The target is a DSBA-like thioredoxin domain-containing protein from Candidatus Marsarchaeota group 2: MVIQPMARVSLPSVVVVHYVDPVCPWGLGVERVVDELKGIYRDRLGVEYRVCVAVDDIDQWMQRYGFDSKSIVDFHKKISSLMGVSFDPEFIFKIGLNTSRPACRALKAAQRQDELKASKYFRRMLKAFLIDVRPYNQDNIFAIAREAGLDDQKLSRDVNSKSVEEELNKDMEEREKIGASFQDIVISTAEGRSERVSGIFQVDSIVEIIDRLLPGLHKYTQGARLGVGQ

The starting binder is a nanobody: QVKLQQSGGGLVQPGGSLRLSCAASESIFGVYGMGWYRQAPGNQRELVATITSGGTINYADSVKGRFTISRDNAKNTVYLQMNNLEPGDTAVYYCNLEKFKDYGPPYDYWGQGTQVTVSS

Co-folded model of the target and the binder:
């Protein structure tokens, strides 16, 4: 019989990893679920972002999936409906998207400055490109960084650096190894137990998974869900 | 890789009932749509019933009022309750699951098929 010593559980008790691209519509739906989880678990939940390129070359992406302009619009309408989130189904064409790599590099560089501001930057890029359909170019990528409170001059120096490229490649290799899609999160505990959740648009199902990984954590948090205190 | 395992079906007299089940090997949470299709010999596969993750249900006109589709997310299972069966309902029935796996179009998964025979 092996008796495991209790790991000292400090905050956070559980970490959610989201694999993101600033022009991938799945981010809109997943980030709403992440916000709900933060509301339930507060400082017991950590959130980490890995940056991965969803559309490295628009022509190759279209060829891989047999897309034309009509089928892309139909696809975007389907996932908008599934997530319950509105965005422009024609955004790819209206913003002039050719590759999401520049936005991904900028987000990766932003994480080196401040993780909280970088997460704001990610969400602002989703809104700017998918909802507001701002033109997709370097000037606007850096303008959105300034709006998120980042140092855009430092960002400009960093985005083309070899180290940012290496960090981005490491994130993409991690996603490939785990098999995570852009609508997935990976839930992990300090003890190293983890679970990849596909299609995470219902928070109650995710709470059940966290309860299985860390029994009793959900019961501890019910006061927070009911708005007890404040 | 999602696997769909069908059960139910068989031989039944006109006016009888059958219940088809389709169990998925992993969570159906976040699946765009699930459904039942059927194919009689010499015919194209045709839609019977669909249910979306949001609960929207559609039926083929030929089965409205007689068939009921439902889903049980906890069991990762979709059902087709078939009542007042007619000889024209004789076919191989296939369950279908449409799931998004990345930033690309949804992937269709099909069950192995279940024979339903309504004999006079």
């Amino acid at each position: 019989m092996v008796i495991q010593p209790m790991a000292r559980v400090s905050l956070p008790s559980v970490v959610v990893v989201h694999y993101v691209d600033p022009v991938c519509p799945w981010g809109l739906g997943v980030e709403r679920v992440v916000d709900e989880l933060k509301g339930i678990y507060r400082d017991r939940l950590g959130v980490e972002y890995r940056v991965c390129v969803a559309v490295d070359d628009i022509d190759q992406w279209m060829q891989r999936y047999g897309f034309d302009s009509k089928s892309i619009v139909d696809f975007h309408k389907k996932i908008s409906s599934l997530m319950g989130v509105s965005f422009d189904p024609e955004f790819i064409f209206k913003i002039g998207l050719n590759t999401s790599r520049p936005a991904c590099r900028a987000l990766k560089a932003a994480q080196r400055q401040d993780e909280l501001k970088a997460s704001k930057y990610f969400r602002r890029m989703l809104k700017a490109f998918l909802i507001d359909v701002r033109p997709y170019n370097q000037d606007n990528i850096f303008a959105i960084a300034r709006e998120a409170g980042l140092d855009d001059q430092k960002l400009s120096r960093d985005v083309n650096s070899k180290s940012v490229e290496e960090e981005l490649n490491k994130d993409m290799e991690e996603r490939e190894k785990i098999g995570a899609s852009f609508q997935d999160i990976v839930i992990s505990t300090a003890e190293g137990r983890s679970e990849r959740v596909s299609g995470i648009f219902q928070v109650d199902s995710i709470v059940e998974i966290i309860d299985r990984l860390l029994p009793g954590l959900h019961k501890y948090t019910q006061g927070a869900r009911l708005g007890v205190g404040q | 890789q999602v696997k769909l395992q069908q059960s139910g079906g068989g031989l039944v007299q006109p006016g009888g009932s059958l219940r088809l089940s389709c169990a998925a090997s992993e969570s159906i949470f976040g699946v765009y749509g699930m459904g039942w299709y059927r194919q009689a010999p010499g015919n194209q596969r045709e839609l019977v019933a669909t249910i979306t993750s949001g609960g929207t249900i559609n039926y083929a006109d030929s089965v409205k009022g007689r068939f009921t589709i439902s889903r049980d997310n906890a069991k990762n299972t979709v059902y087709l309750q078939m009542n007042n069966l007619e000889p024209g309902d004789t076919a191989v029935y296939y369950c279908n699951l449409e799931k998004f796996k990345d930033y690309g179009p949804p992937y269709d998964y099909w069950g192995q098929g279940t024979q339903v025979t309504v004999s006079s």

Both chains are numbered sequentially. The nanobody's CDR3 loop lies against an aromatic patch formed by target W26, W61, Y65 and F75. Nearby, the target offers hydrophobic L82, polar Q183 and positively charged K78 and R175. All structures and binding changes here are computed, not measured.

Round 1 makes F29L in CDR1 and G54R in CDR2. F29 rests on target F201, while G54 has no stable contact. Predicted binding is stronger, and this becomes the current lead. L29 shifts to target I200, R54 grazes target S81, and binder K101 gains a backbone hydrogen bond to that serine. Either mutation could be responsible.

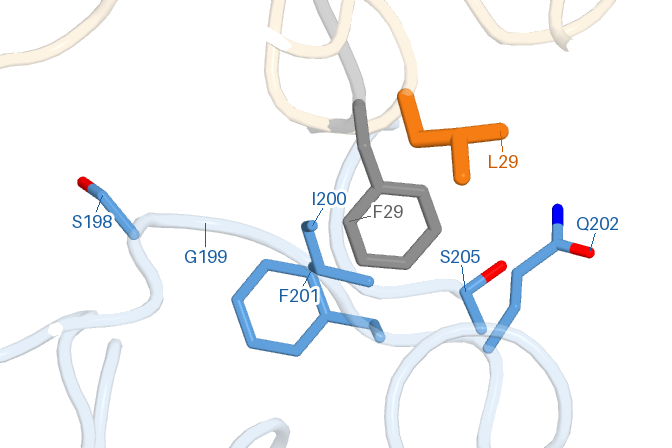
F29L, with the old side chain gray, the new one orange, and target residues including I200 and F201 blue. Throughout, dashed lines are the polar contacts of just the one model drawn; the description keeps to bonds found in a majority of the models.

Round 2 tries S27L and G30L in CDR1. S27 has no lasting contact, and G30 brushes target L82 and S198 to I200. The calculation disfavors the pair. L27 finds no partner, while L30 presses against target S198 and G199, perhaps costing the loop useful flexibility.

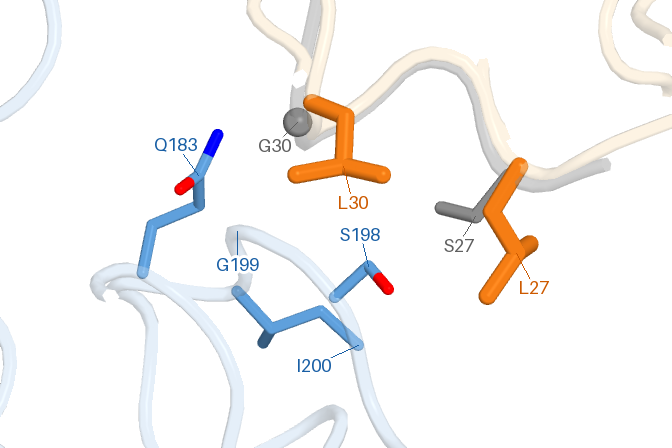
G30L and S27L, with target Q183 and S198 to I200.

Round 3 changes CDR3 with F100I and G104D. F100 nestles against target W26, F75, K78, I79 and L82, while G104 skims target Y65, F67 and F75. Predicted binding is much weaker. I100 loses target I79 and L82, and D104 hydrogen-bonds to target Y65. Isoleucine may cover this broad hydrophobic surface less well than a ring.

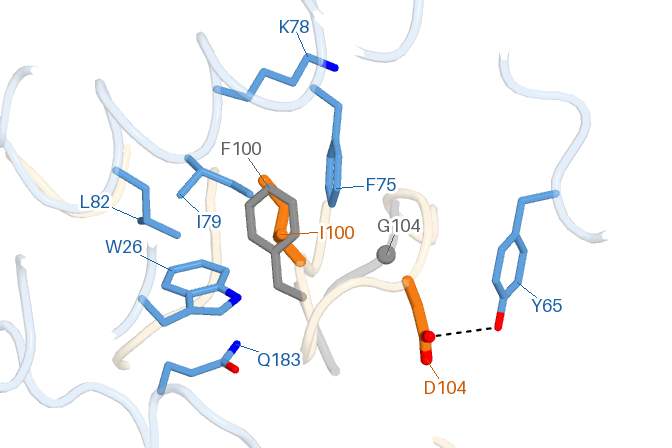
F100I and G104D, with target W26, Y65, F75, I79 and L82.

Round 4 combines G30I, Y32F and D102L. G30 lightly touches the target, and Y32 leans on target K78. In CDR3, D102 forms a salt bridge with target R175 and a backbone hydrogen bond to target W26. The set is predicted to be very harmful, leaving no reliable pose. Losing the salt bridge is one plausible cause.

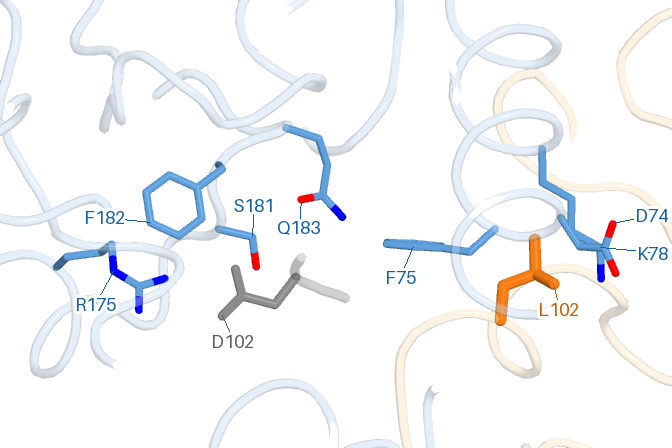
D102L laid onto the earlier design's pose, near target R175, S181 and F182.

Round 5 pairs L29Y with Y103H. L29 touches target I200. CDR3's Y103 fills a pocket lined by target C24, P25, V55, W61, F75 and I79, and hydrogen-bonds to target H76. The calculation strongly disfavors this variant and cannot place it confidently. Histidine may be too small and polar for the pocket, though L29Y could contribute.

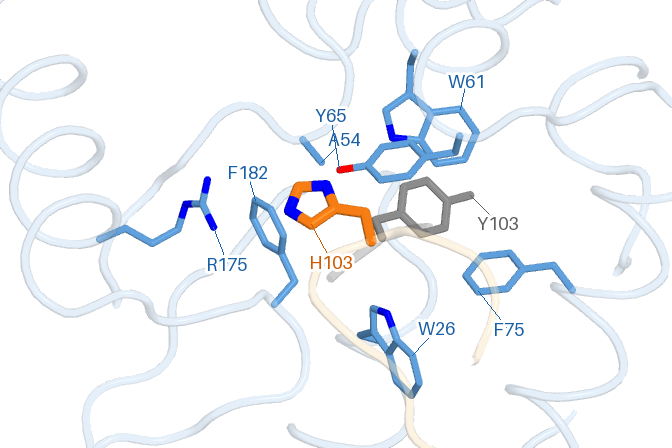
Y103H, with target W26, W61, Y65 and F75.

Round 6 makes L29W at the target I200 contact, and S53R where CDR2 grazes target L82. Predicted binding is weaker. W29 extends to target Q202 and S205, and R53 hydrogen-bonds to the target's L82 backbone. However, binder E98 loses its salt bridge to target K78, which may outweigh those gains.

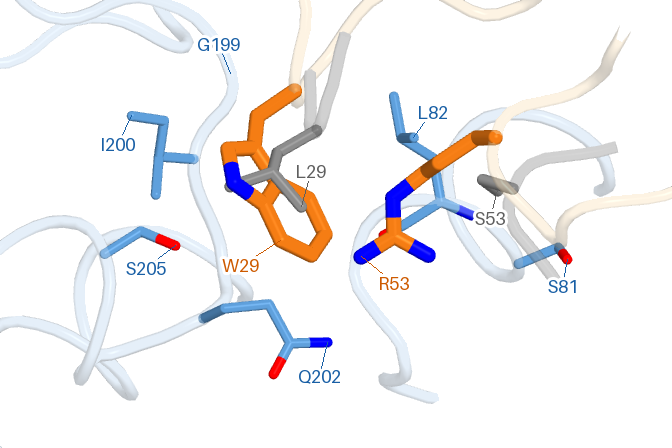
L29W and S53R, with target L82, I200, Q202 and S205.

Round 7 brings V31D and G33I in CDR1, plus G104T. V31 brushes target L82, G33 has no stable contact, and G104 skims the aromatic patch. Predicted binding is much stronger, making this the current lead. D31 hydrogen-bonds to target Q183 and meets target L82 and F201. I33 lies against target K78 and L82, and T104 against target Y65. Binder T52 also reaches L82. Together, the mutations probably turn loose edges into a close fit.

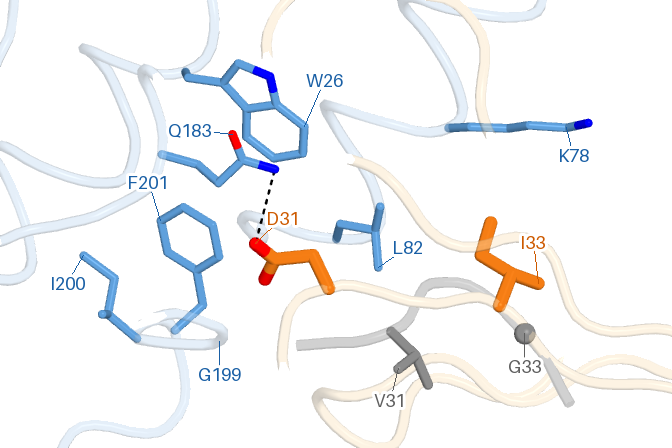
V31D and G33I, with target K78, L82, Q183 and F201.

Round 8 tests D31E, Y32R and Y103W. D31 bonds to target Q183, Y32 now just grazes target L82, and Y103 occupies its pocket. The combination is strongly disfavored by the calculation. W103 reaches further, to target V23, F91 and I92, while E31 approaches negatively charged target D184. Binder R32 adds little contact. Pocket crowding or charge repulsion could explain the result.

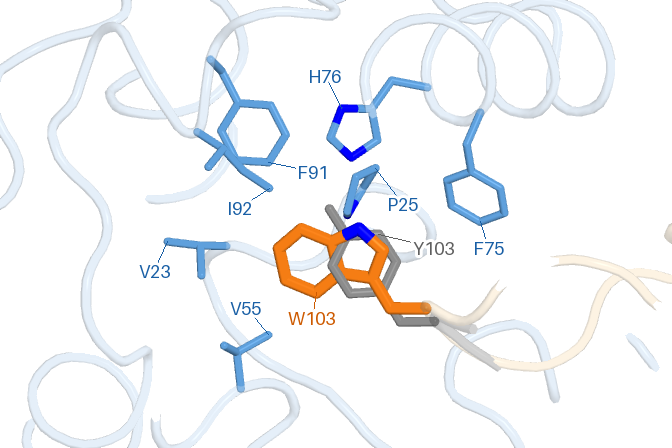
Y103W, with target V23, H76, F91 and I92.

Round 9 applies D31V, R54G and T104P. D31 holds target Q183, R54 now lies along target L82, M83 and G84, and T104 touches target Y65. Predicted binding is far weaker, and no dependable pose emerges. Lost side-chain contacts may matter, as may stiffening CDR3 with a third consecutive proline.

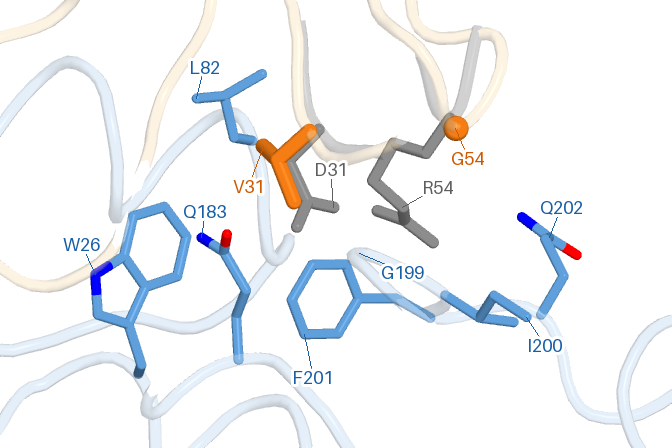
D31V and R54G, with target L82, Q183 and F201.

Round 10 makes T104Q and P106I, at CDR3 positions touching target Y65 and F75 respectively. The pair is predicted to be harmful. Q104 keeps its partner, but I106 loses contact, and binder Y103 trades target C24 and V55 for F67 and I72. The proline may help aim the tyrosine into its pocket.

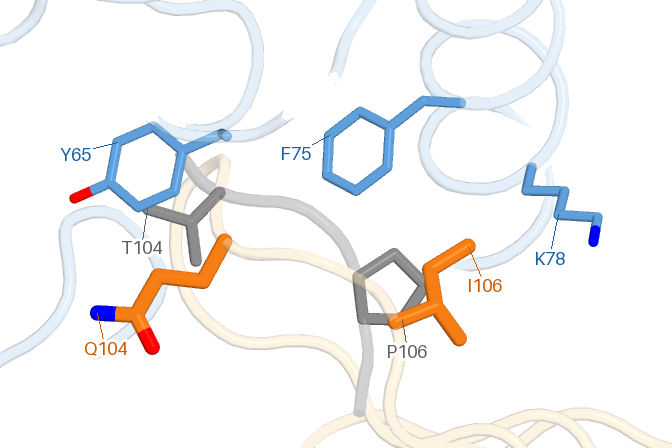
T104Q and P106I, with target Y65, F75 and K78.

Round 11 tries S53Y and F100H. S53 skims target L82 and Q202, while F100 covers target W26, F75, K78 and L82. The calculation comes out heavily against this pair. Y53 hardly engages, and H100 loses target F75, suggesting that a smaller, polar ring suits this surface poorly.

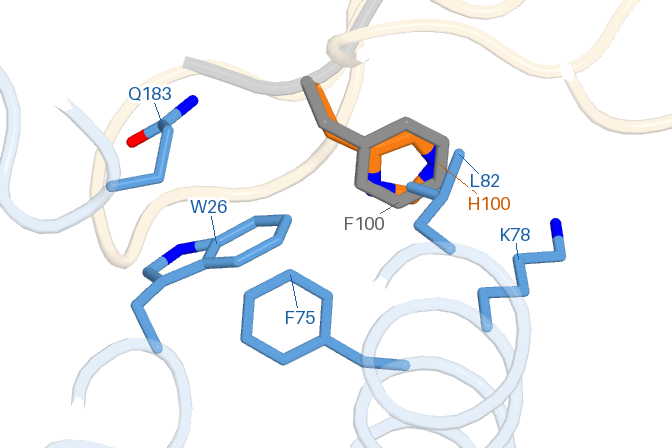
F100H, with target W26, F75, K78 and L82.

Round 12 combines I33R, R54Y and F100L. I33 and F100 both touch target K78 and L82, and R54 runs along target L82 to G84. Predicted binding is much weaker, with the pose left uncertain. R33 might repel target K78, and leucine removes the ring at position 100, but neither effect is isolated.

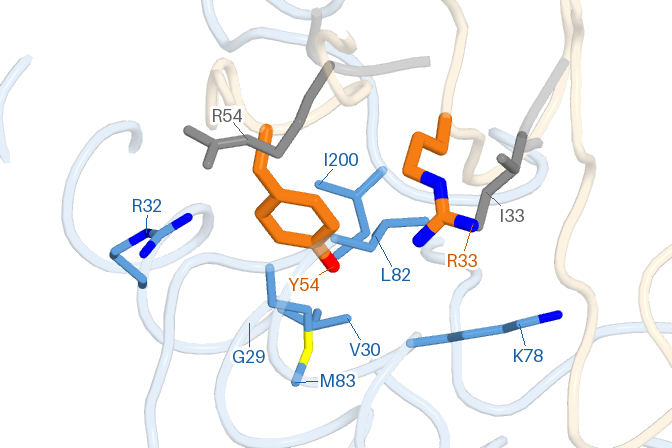
R54Y and I33R, with target R32, K78, L82 and M83.

Round 13 introduces D31Y, T104V and P106F, replacing partners of target Q183, Y65 and F75 respectively. These are predicted to be very harmful together. Without a trustworthy pose, contacts cannot say why, although two added rings could crowd the interface.

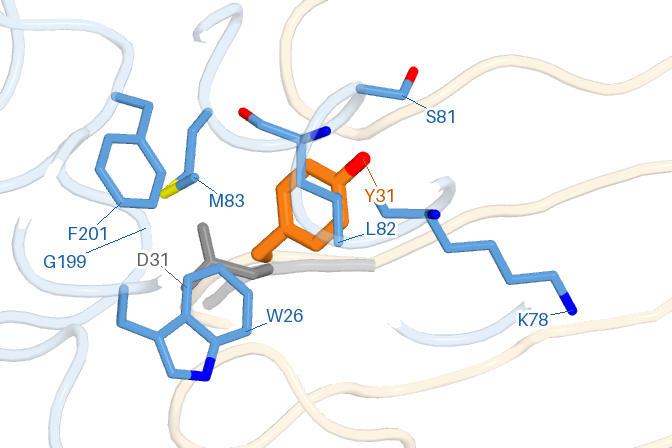
D31Y laid onto the earlier design's pose, near target W26, L82 and F201.

Round 14 makes D31M, R54L and Y103D, where the current lead meets target Q183, target L82 to G84, and the pocket. Predicted binding weakens sharply. M31 touches target Q183 without the hydrogen bond, and L54 meets target M83, F201 and Q202. D103 bonds to target W26 but keeps only W61 among its pocket contacts. Trading a buried ring for a short, charged group is probably costly.

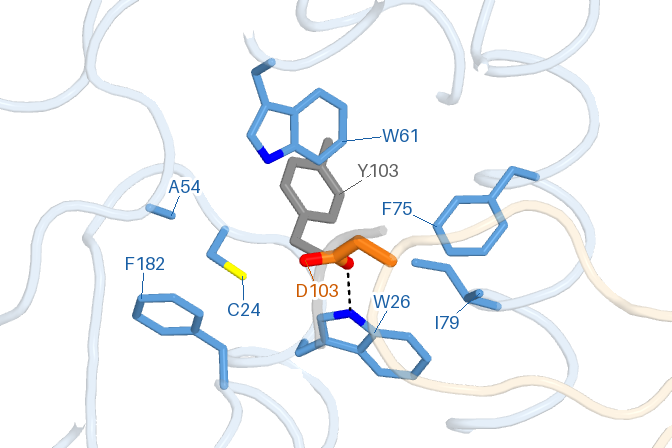
Y103D, with target C24, W26, W61 and F75.

Round 15 tests S53N, F100I and K101E. F100 sits on the aromatic patch, while S53 grazes target L82 and Q202, and K101 target S181 and Q183. The calculation strongly disfavors the set and gives no convincing pose. Losing the ring is again a suspect, as is the charge reversal.

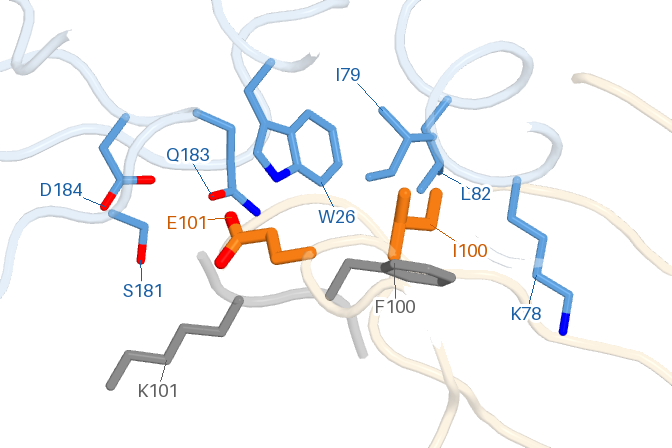
F100I and K101E laid onto the earlier design's pose, near target W26, Q183 and D184.

The best design overall comes from round 7 and is strongly favored over the start by the calculation. It carries F29L, V31D, G33I, G54R and G104T: QVKLQQSGGGLVQPGGSLRLSCAASESILGDYIMGWYRQAPGNQRELVATITSRGTINYADSVKGRFTISRDNAKNTVYLQMNNLEPGDTAVYYCNLEKFKDYTPPYDYWGQGTQVTVSS

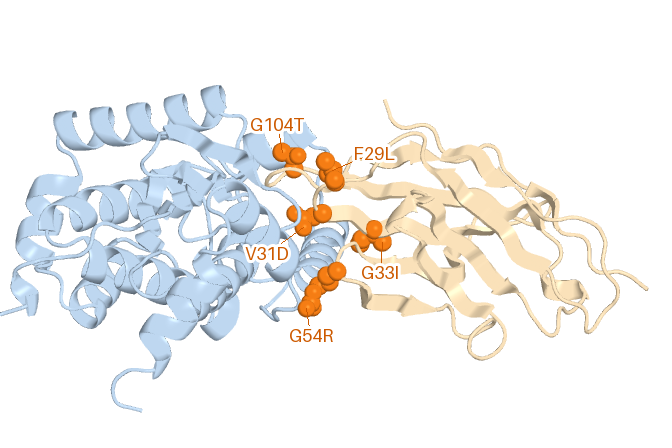
The final complex, with the target pale blue, the binder pale orange and side chains that differ from the start as orange spheres.

For this target, the predictions favor two aromatic anchors in CDR3: F100 across target W26 and F75, and Y103 in the pocket, hydrogen-bonded to target H76. Every variant replacing either fares much worse, though always alongside other mutations. Acidic binder residues E98 and D102 match target K78 and R175, while compact T104, P105 and P106 cover target Y65, F67 and F75.

Around that core, the favored design has a short hydrogen-bond acceptor, D31, facing target Q183, and hydrophobic I33 joining T52 and R54 around target L82. The predictions suggest avoiding smaller or more polar anchors, extra bulk in the pocket or at position 30, lost salt bridges, and replacement of P106. Larger side chains often touch more of this target without improving predicted binding.